A leucine in one helix of HipB, an antitoxin from Gammaproteobacteria, offers its oily side chain to a binder. Around it lie other nonpolar residues, polar and charged side chains, and loops. The binder is a nanobody of 122 residues, numbered sequentially along its chain rather than by an antibody scheme. All structures and outcomes here are model predictions, and experiments might show something different.

Target: MQITSAKMLANAVRDQRKAQKITQSDTAKLVGIKQTTVSAFENMPEGTKVDTLFKLLAALDLELHVQPRNSNTETQNSNQKWNEEW

Starting nanobody: QVQLVESGGGVVQAGGSLRLSCAASGSTFPIVQMAWYRQAPGNVRRLVAAINVVNGIINYEDSVRGRFTISRDNAENTVSLQMNSLKPEDTAIYYCNVRILNLEILRHVDSWGQGTQVTVSS

Predicted complex (target, then binder):
Amino acid sequence: MQITSAKMLANAVRDQRKAQKITQSDTAKLVGIKQTTVSAFENMPEGTKVDTLFKLLAALDLELHVQPRNSNTETQNSNQKWNEEW
Amino acid sequence: QVQLVESGGGVVQAGGSLRLSCAASGSTFPIVQMAWYRQAPGNVRRLVAAINVVNGIINYEDSVRGRFTISRDNAENTVSLQMNSLKPEDTAIYYCNVRILNLEILRHVDSWGQGTQVTVSS
């Protein structure tokens, strides 16, 4: 699944939690955070600390992979380096 | 480091019963799964039964469903396997498995018991 926004990430994580049949409270207890922190991530992820995100991923046995967007990537080699020189 | 103490194996006649027990200690990280695996001679280690500690869901290998019952004592971190209607093909070394979430590396880590022999004679 390609995820390009905080809301998409929150929805994907919530869907995984539900698929595993784990409550927000169970998730929170597993990684030592408050249930309200899990709820806040699922509903308003823009304010969530990165450290909290990785705890939630670990609770659900999820990992992140960071990769270039797959749109005409084979034509991007030399020309895309110009955009990445910042 | 999780320490696992297994007990309850032995020799039994076909149709008989045994109860395996495994007590987990020594780690402050949360347990996420407790399971029993078995390995018959010349074969790979295979799942027999597992309890997801977080949601309570239980899974069984098809060949033991209805004959074996896995259970867990939350207060003592003990997992048991009640084995009824035992068959010669159940003969194997049975291993306790405990999976924790290591919060320092944010990864699941498996711990294994030393194994207990179960022999079902015809």

The nanobody begins with all three binding loops on HipB. In CDR1, Pro30 and Val32 meet the target's Leu30. In CDR2, Val54, Asn55 and Ile57 reach the stretch from Gln20 to Leu30. In CDR3, Leu101, Leu103, Leu106 and His108 cover the target's Leu30, Val31, Phe54, Ala58 and Asp61. Each trial mutates the best design so far, called the parent.

## Trial 1: position 30

Is leucine in place of the nanobody's Pro30 favourable or unfavourable for binding?

It is predicted to be unfavourable. Proline rests against HipB's Leu30, whereas the new leucine only grazes it. Both are nonpolar, so the compact ring probably fits better or helps to shape CDR1. The parent stays.

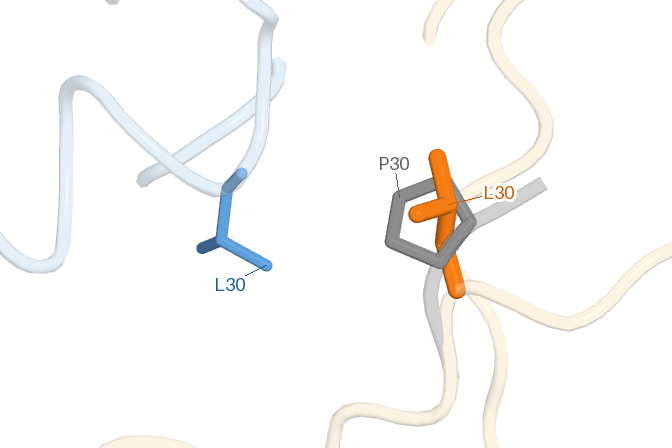
Leucine in place of Pro30 beside HipB's Leu30, with the old side chain gray, the new one orange and the target blue. Throughout, dashed lines are the polar contacts of just the one model drawn; the description keeps to bonds found in a majority of the models.

## Trial 2: position 102

With aspartate in place of Asn102, would the nanobody bind better or worse than the parent?

Neither, as predicted binding is about the same. This CDR3 position has no lasting contact with HipB in either form, which may explain why the charge is tolerated. The nanobody's Asn55 gains a contact with the target's Ile22, but the mutation is not kept.

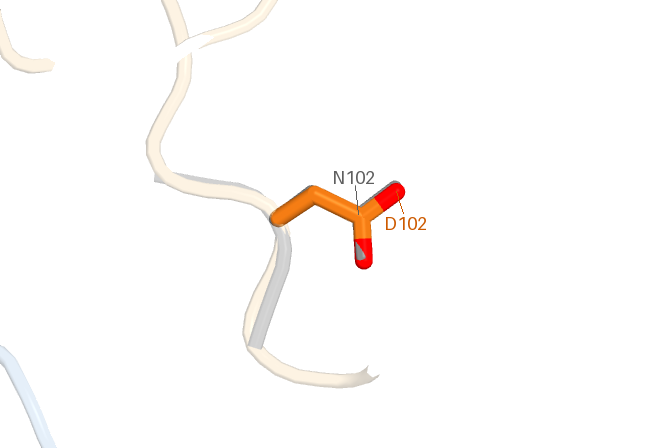
Aspartate in place of Asn102, with no target residue near enough to draw.

## Trial 3: position 106

Where does a variant with phenylalanine in place of Leu106 stand relative to the parent?

It falls behind in predicted binding. This CDR3 leucine lies against Phe54 and Ala58 on a HipB helix. The replacement keeps Ala58 but trades Phe54 for Lys55, suggesting that a flat ring fits this nonpolar patch less well than a branched chain. Leucine stays.

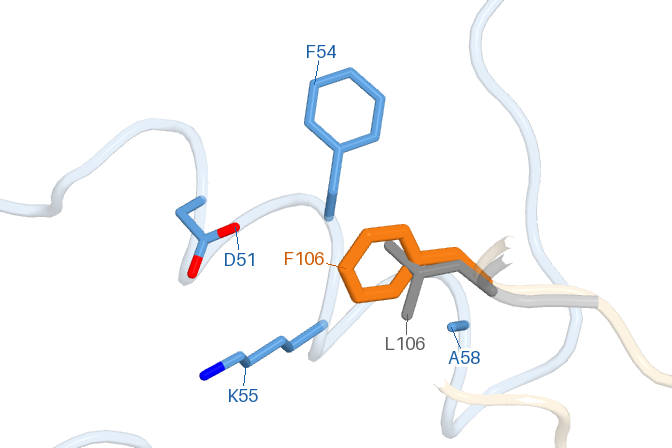
Phenylalanine in place of Leu106, with HipB's Asp51, Phe54, Lys55 and Ala58.

## Trial 4: position 55

If you tried phenylalanine in place of Asn55, what would you anticipate?

A large decline is predicted. The CDR2 asparagine hydrogen-bonds to the backbone of HipB's Gln20, which a phenyl ring cannot do. The variant has no reliable placement on the target, so blaming the lost bond is an inference. The parent is retained.

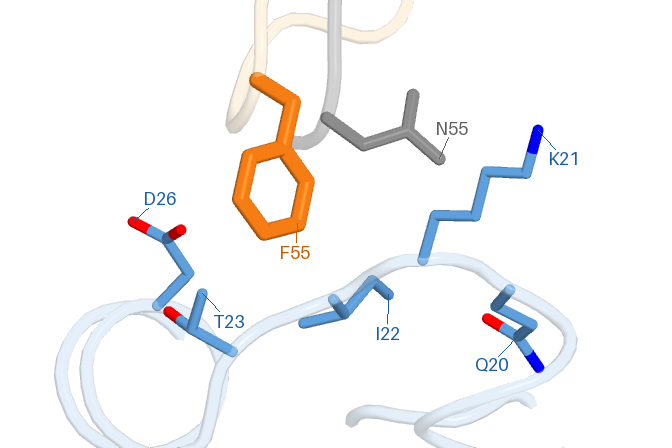
Phenylalanine in place of Asn55, with HipB's Gln20, Lys21, Ile22, Thr23 and Asp26.

## Trial 5: position 28

Does isoleucine in place of Thr28 make a stronger or weaker binder?

The prediction puts it about on par with the parent. Neither residue at this CDR1 position stays in touch with HipB, so the extra nonpolar surface apparently has nothing to cover. Threonine remains.

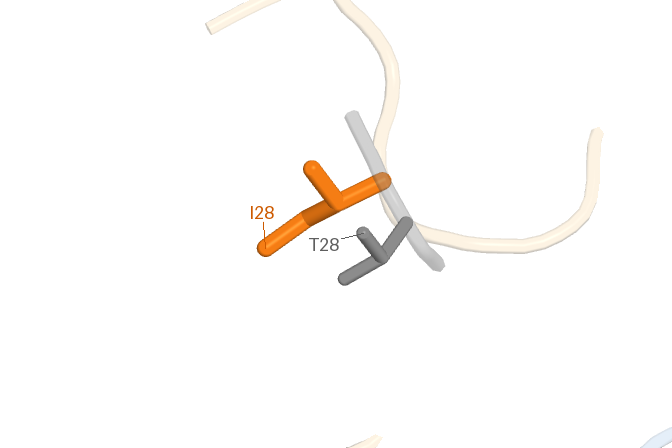
Isoleucine in place of Thr28, with no target residue within drawing range.

## Trial 6: position 101

Does tyrosine in place of Leu101 favour or disfavour binding?

It is predicted to be highly unfavourable. The CDR3 leucine touches HipB's Leu30 and Ala58, bridging two helices. With tyrosine, the position of the nanobody becomes uncertain, perhaps because the space cannot take a long ring with a polar tip. The mutation is dropped.

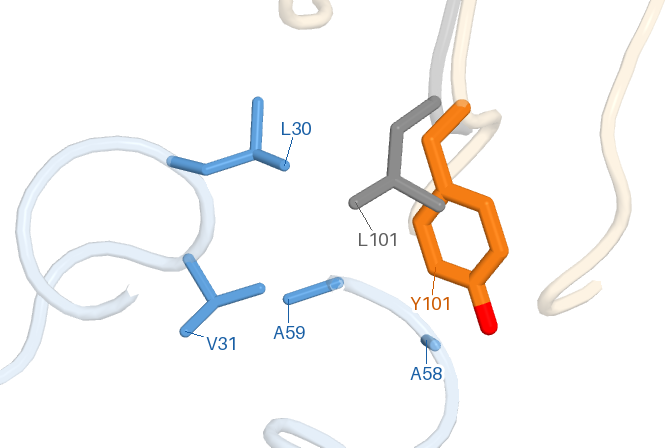
Tyrosine in place of Leu101, laid onto the parent's pose, with HipB's Leu30, Val31, Ala58 and Ala59.

## Trial 7: position 30

Would tryptophan in place of Pro30 bind the target better or worse?

Worse, according to the prediction. Proline's contact with HipB's Leu30 gives way to a complex too uncertain to interpret. Two larger nonpolar residues have now fallen short here, consistent with a preference for proline's size or rigidity. Proline stays.

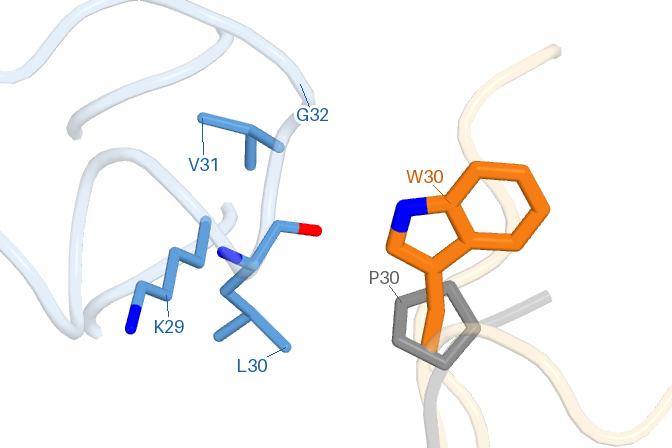
Tryptophan in place of Pro30, with HipB's Lys29, Leu30, Val31 and Gly32.

## Trial 8: position 103

Where does arginine in place of Leu103 put the nanobody relative to the parent?

It moves ahead in predicted binding. The CDR3 leucine touches only HipB's Val31. Arginine preserves that contact and adds hydrogen bonds to the backbone of Lys29 and Leu30. These lie at the end of a helix, where carbonyl oxygens are often free to accept bonds, a likely reason that a long, positively charged donor suits the spot. This variant becomes the parent.

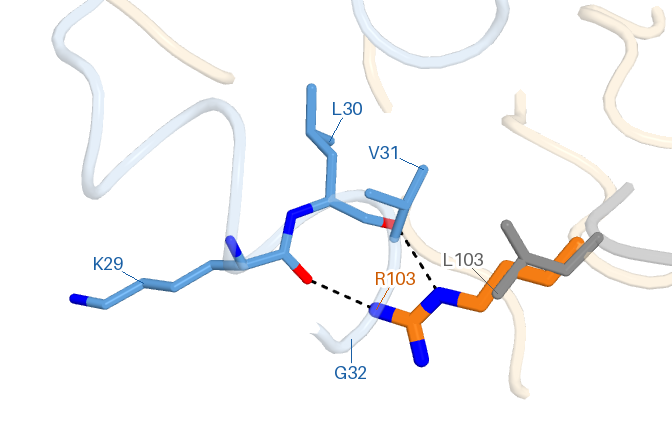
Arginine in place of Leu103, with HipB's Lys29, Leu30, Val31 and Gly32.

## Trial 9: positions 53 and 108

What would you expect from alanine in place of Val53 together with tyrosine in place of His108?

A large improvement is predicted. Position 53, in CDR2, has no persistent target contact before or after. In CDR3, tyrosine keeps histidine's contact with HipB's Asp61 and adds a hydrogen bond to the backbone of Ala59, plausibly through its longer reach. That bond could contribute, but this trial cannot divide the credit between the mutations. Both pass into the new parent.

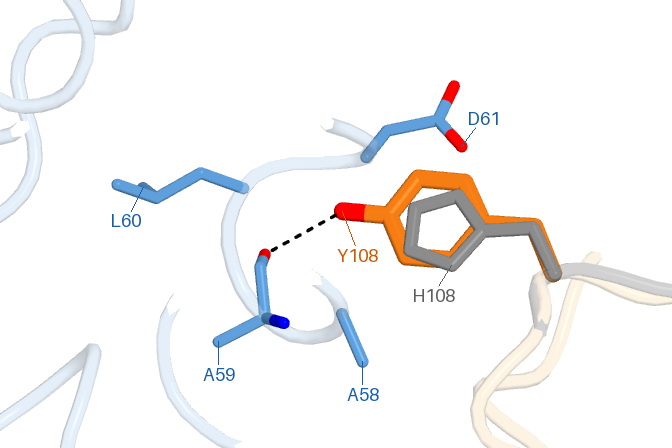
Tyrosine in place of His108, with HipB's Ala58, Ala59, Leu60 and Asp61.

## Trial 10: position 32

Is the variant with histidine in place of Val32 a stronger or weaker binder?

It is predicted to be weaker. In the current parent, this CDR1 valine only brushes HipB's Leu30, and the more polar histidine holds no target contact at all. A salt bridge appears between the nanobody's Arg99 and the target's Asp61, so the contacts do not fully explain the decline. The parent is unchanged.

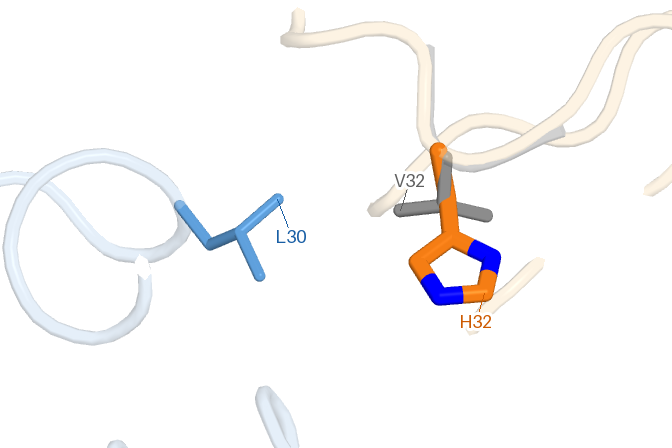
Histidine in place of Val32, with HipB's Leu30.

## Trial 11: positions 101 and 108

Are glycine in place of Leu101 and threonine in place of Tyr108 jointly favourable or unfavourable?

The predicted effect is very unfavourable. In this parent, Leu101 lies against HipB's Val31 and Ala59, while Tyr108 bonds to the Ala59 backbone and touches Asp61. With both side chains cut back, no dependable binding arrangement emerges. Either loss could be responsible, and neither mutation is kept.

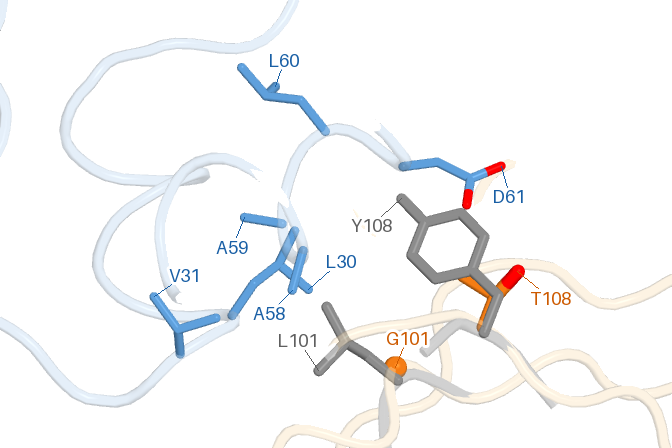
Glycine in place of Leu101 and threonine in place of Tyr108, laid onto the parent's pose, with HipB's Leu30, Val31 and Ala58 through Asp61.

## Trial 12: positions 30 and 106

With alanine in place of Pro30 and tyrosine in place of Leu106, is binding better or worse?

It is predicted to be much worse. Alanine only skims HipB's Leu30, which proline covers. Tyrosine retains leucine's contacts with the target's Phe54 and Ala58, loses Lys55 and gains a hydrogen bond to Asp51. A new bond evidently does not guarantee a gain, though the cost cannot be assigned to one mutation. Both are dropped.

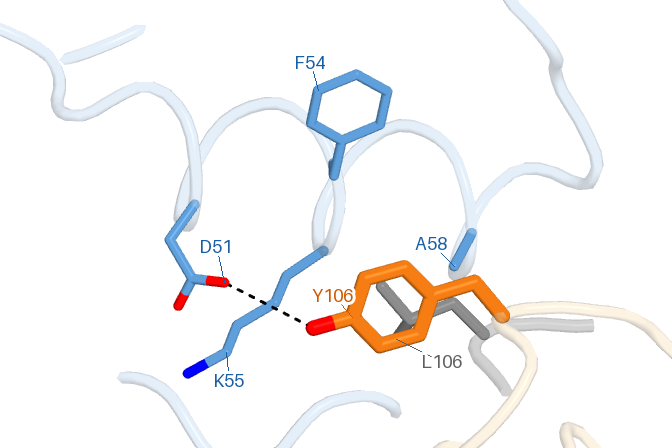
Tyrosine in place of Leu106, with HipB's Asp51, Phe54, Lys55 and Ala58.

## Trial 13: positions 101 and 103

Where does the nanobody stand with isoleucine in place of Leu101 and glutamate in place of Arg103?

It lands far behind the parent in predicted binding. At position 101, contact shifts from HipB's Val31 and Ala59 to Leu30 and Ala58. Glutamate still touches Val31 but loses arginine's bonds to the Lys29 and Leu30 backbone. A carboxylate cannot donate to carbonyl oxygens and may be repelled by them, although isoleucine could share the blame. The parent stands.

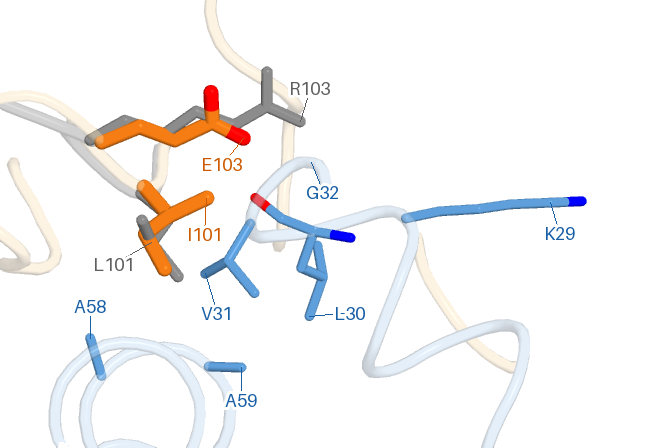
Isoleucine in place of Leu101 and glutamate in place of Arg103, with HipB's Lys29 through Gly32, Ala58 and Ala59.

## Trial 14: position 54

If you put glycine in place of Val54, what outcome would you anticipate?

The prediction is a steep decline. This CDR2 valine nestles against HipB's Ile22, Asp26 and Leu30. Without it, the nanobody cannot be placed with confidence. Glycine probably leaves a gap and may also loosen the loop. Valine is kept.

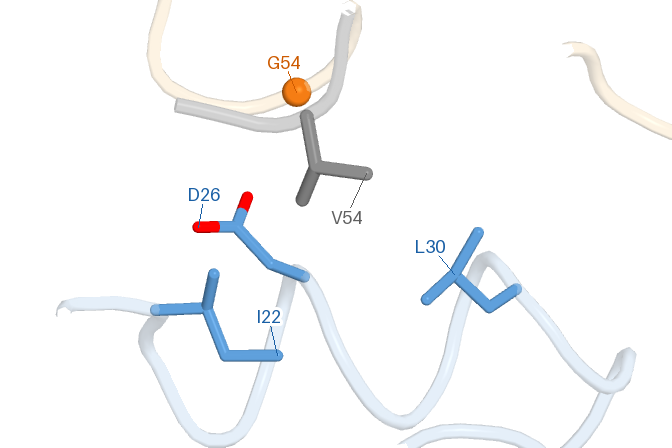
Glycine in place of Val54, laid onto the parent's pose, with HipB's Ile22, Asp26 and Leu30.

## Trial 15: position 55

Does glutamate in place of Asn55 strengthen or weaken binding?

It is predicted to weaken binding greatly. In this parent, asparagine bonds to the backbone of HipB's Gln20 and Lys21 and touches Ile22, while the variant yields no trustworthy complex. Glutamate and phenylalanine are both larger than asparagine and both lack its hydrogen-bond donor, which suggests that a small donor is needed. Asparagine remains.

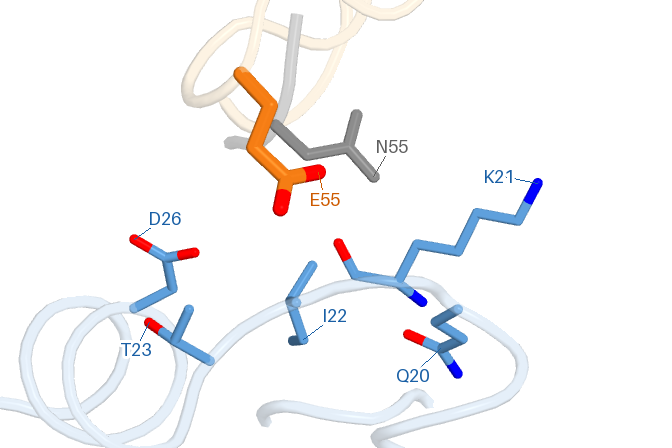
Glutamate in place of Asn55, laid onto the parent's pose, with HipB's Gln20 through Thr23 and Asp26.

## Trial 16: position 32

Is tryptophan in place of Val32 favourable or unfavourable for binding?

It is predicted to be favourable. Where valine scarcely reaches HipB's Leu30, tryptophan spreads across Gln20, Ile22 and Leu30. The nanobody's Asn55 loses touch with Ile22, and its Arg99 forms a salt bridge with the target's Asp61. That bridge also appears with histidine, which fares worse, so the broad nonpolar ring is the likelier source of the gain. This variant becomes the parent.

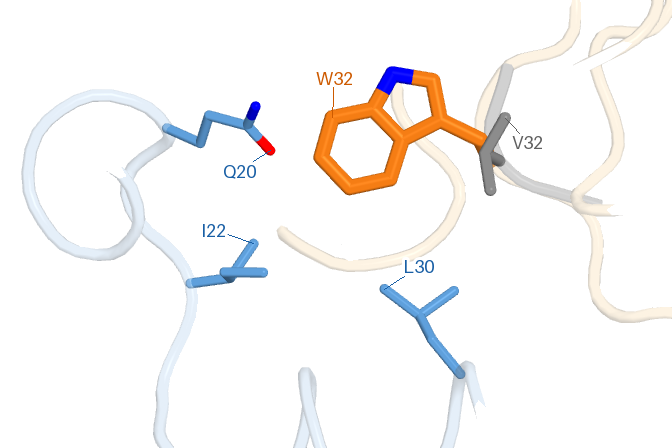
Tryptophan in place of Val32, with HipB's Gln20, Ile22 and Leu30.

## Trial 17: position 108

Would isoleucine in place of Tyr108 bind better or worse than the parent?

Far worse, by prediction. Isoleucine still touches HipB's Asp61 but loses tyrosine's hydrogen bond and packing with Ala59. Other nanobody residues rearrange: Trp32 leaves the target's Gln20 and Ile22 to bond with the Ala59 backbone, Leu101 picks up Val31 and Ala59, and the Arg99 salt bridge disappears. Tyrosine thus seems to steady the wider interface, and it stays.

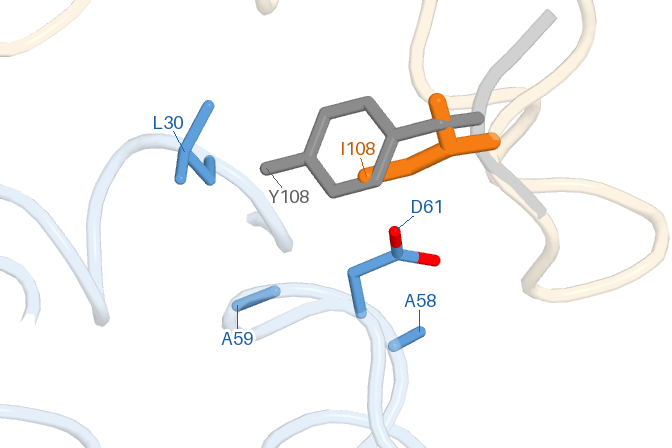
Isoleucine in place of Tyr108, with HipB's Leu30, Ala58, Ala59 and Asp61.

## What the predictions favour

The best design comes from trial 16 and carries Trp32, Ala53, Arg103 and Tyr108. It is predicted to bind far better than the starting nanobody, with a confidently modelled interface.

Final nanobody: QVQLVESGGGVVQAGGSLRLSCAASGSTFPIWQMAWYRQAPGNVRRLVAAINAVNGIINYEDSVRGRFTISRDNAENTVSLQMNSLKPEDTAIYYCNVRILNREILRYVDSWGQGTQVTVSS

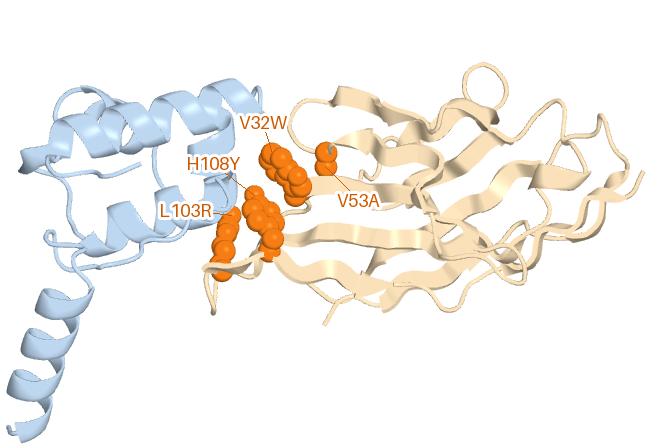
The final complex, with HipB pale blue, the nanobody pale orange and side chains that differ from the start as orange spheres.

The predictions favour well-fitted nonpolar side chains around HipB's Leu30 and Ile22 and along its Phe54 and Ala58. The nanobody supplies proline at 30, a broad tryptophan at 32, valine at 54, and leucines at 101 and 106. Around these, they favour hydrogen bonds to the target's backbone, from Asn55 to Gln20 and Lys21, from Arg103 to Lys29 and Leu30, and from Tyr108 to Ala59. The nanobody's Ile57 also touches HipB's Lys21 and its Arg99 pairs with Asp61, though neither is mutated here.

Changes to avoid, on these predictions, include larger residues at 30, histidine at 32, glycine at 54, aromatic rings at 101 or 106, and side chains that cannot donate a hydrogen bond at 55, 108 and probably 103. The substitutions tried at 28 and 102, which make no lasting contact with HipB, have little predicted effect.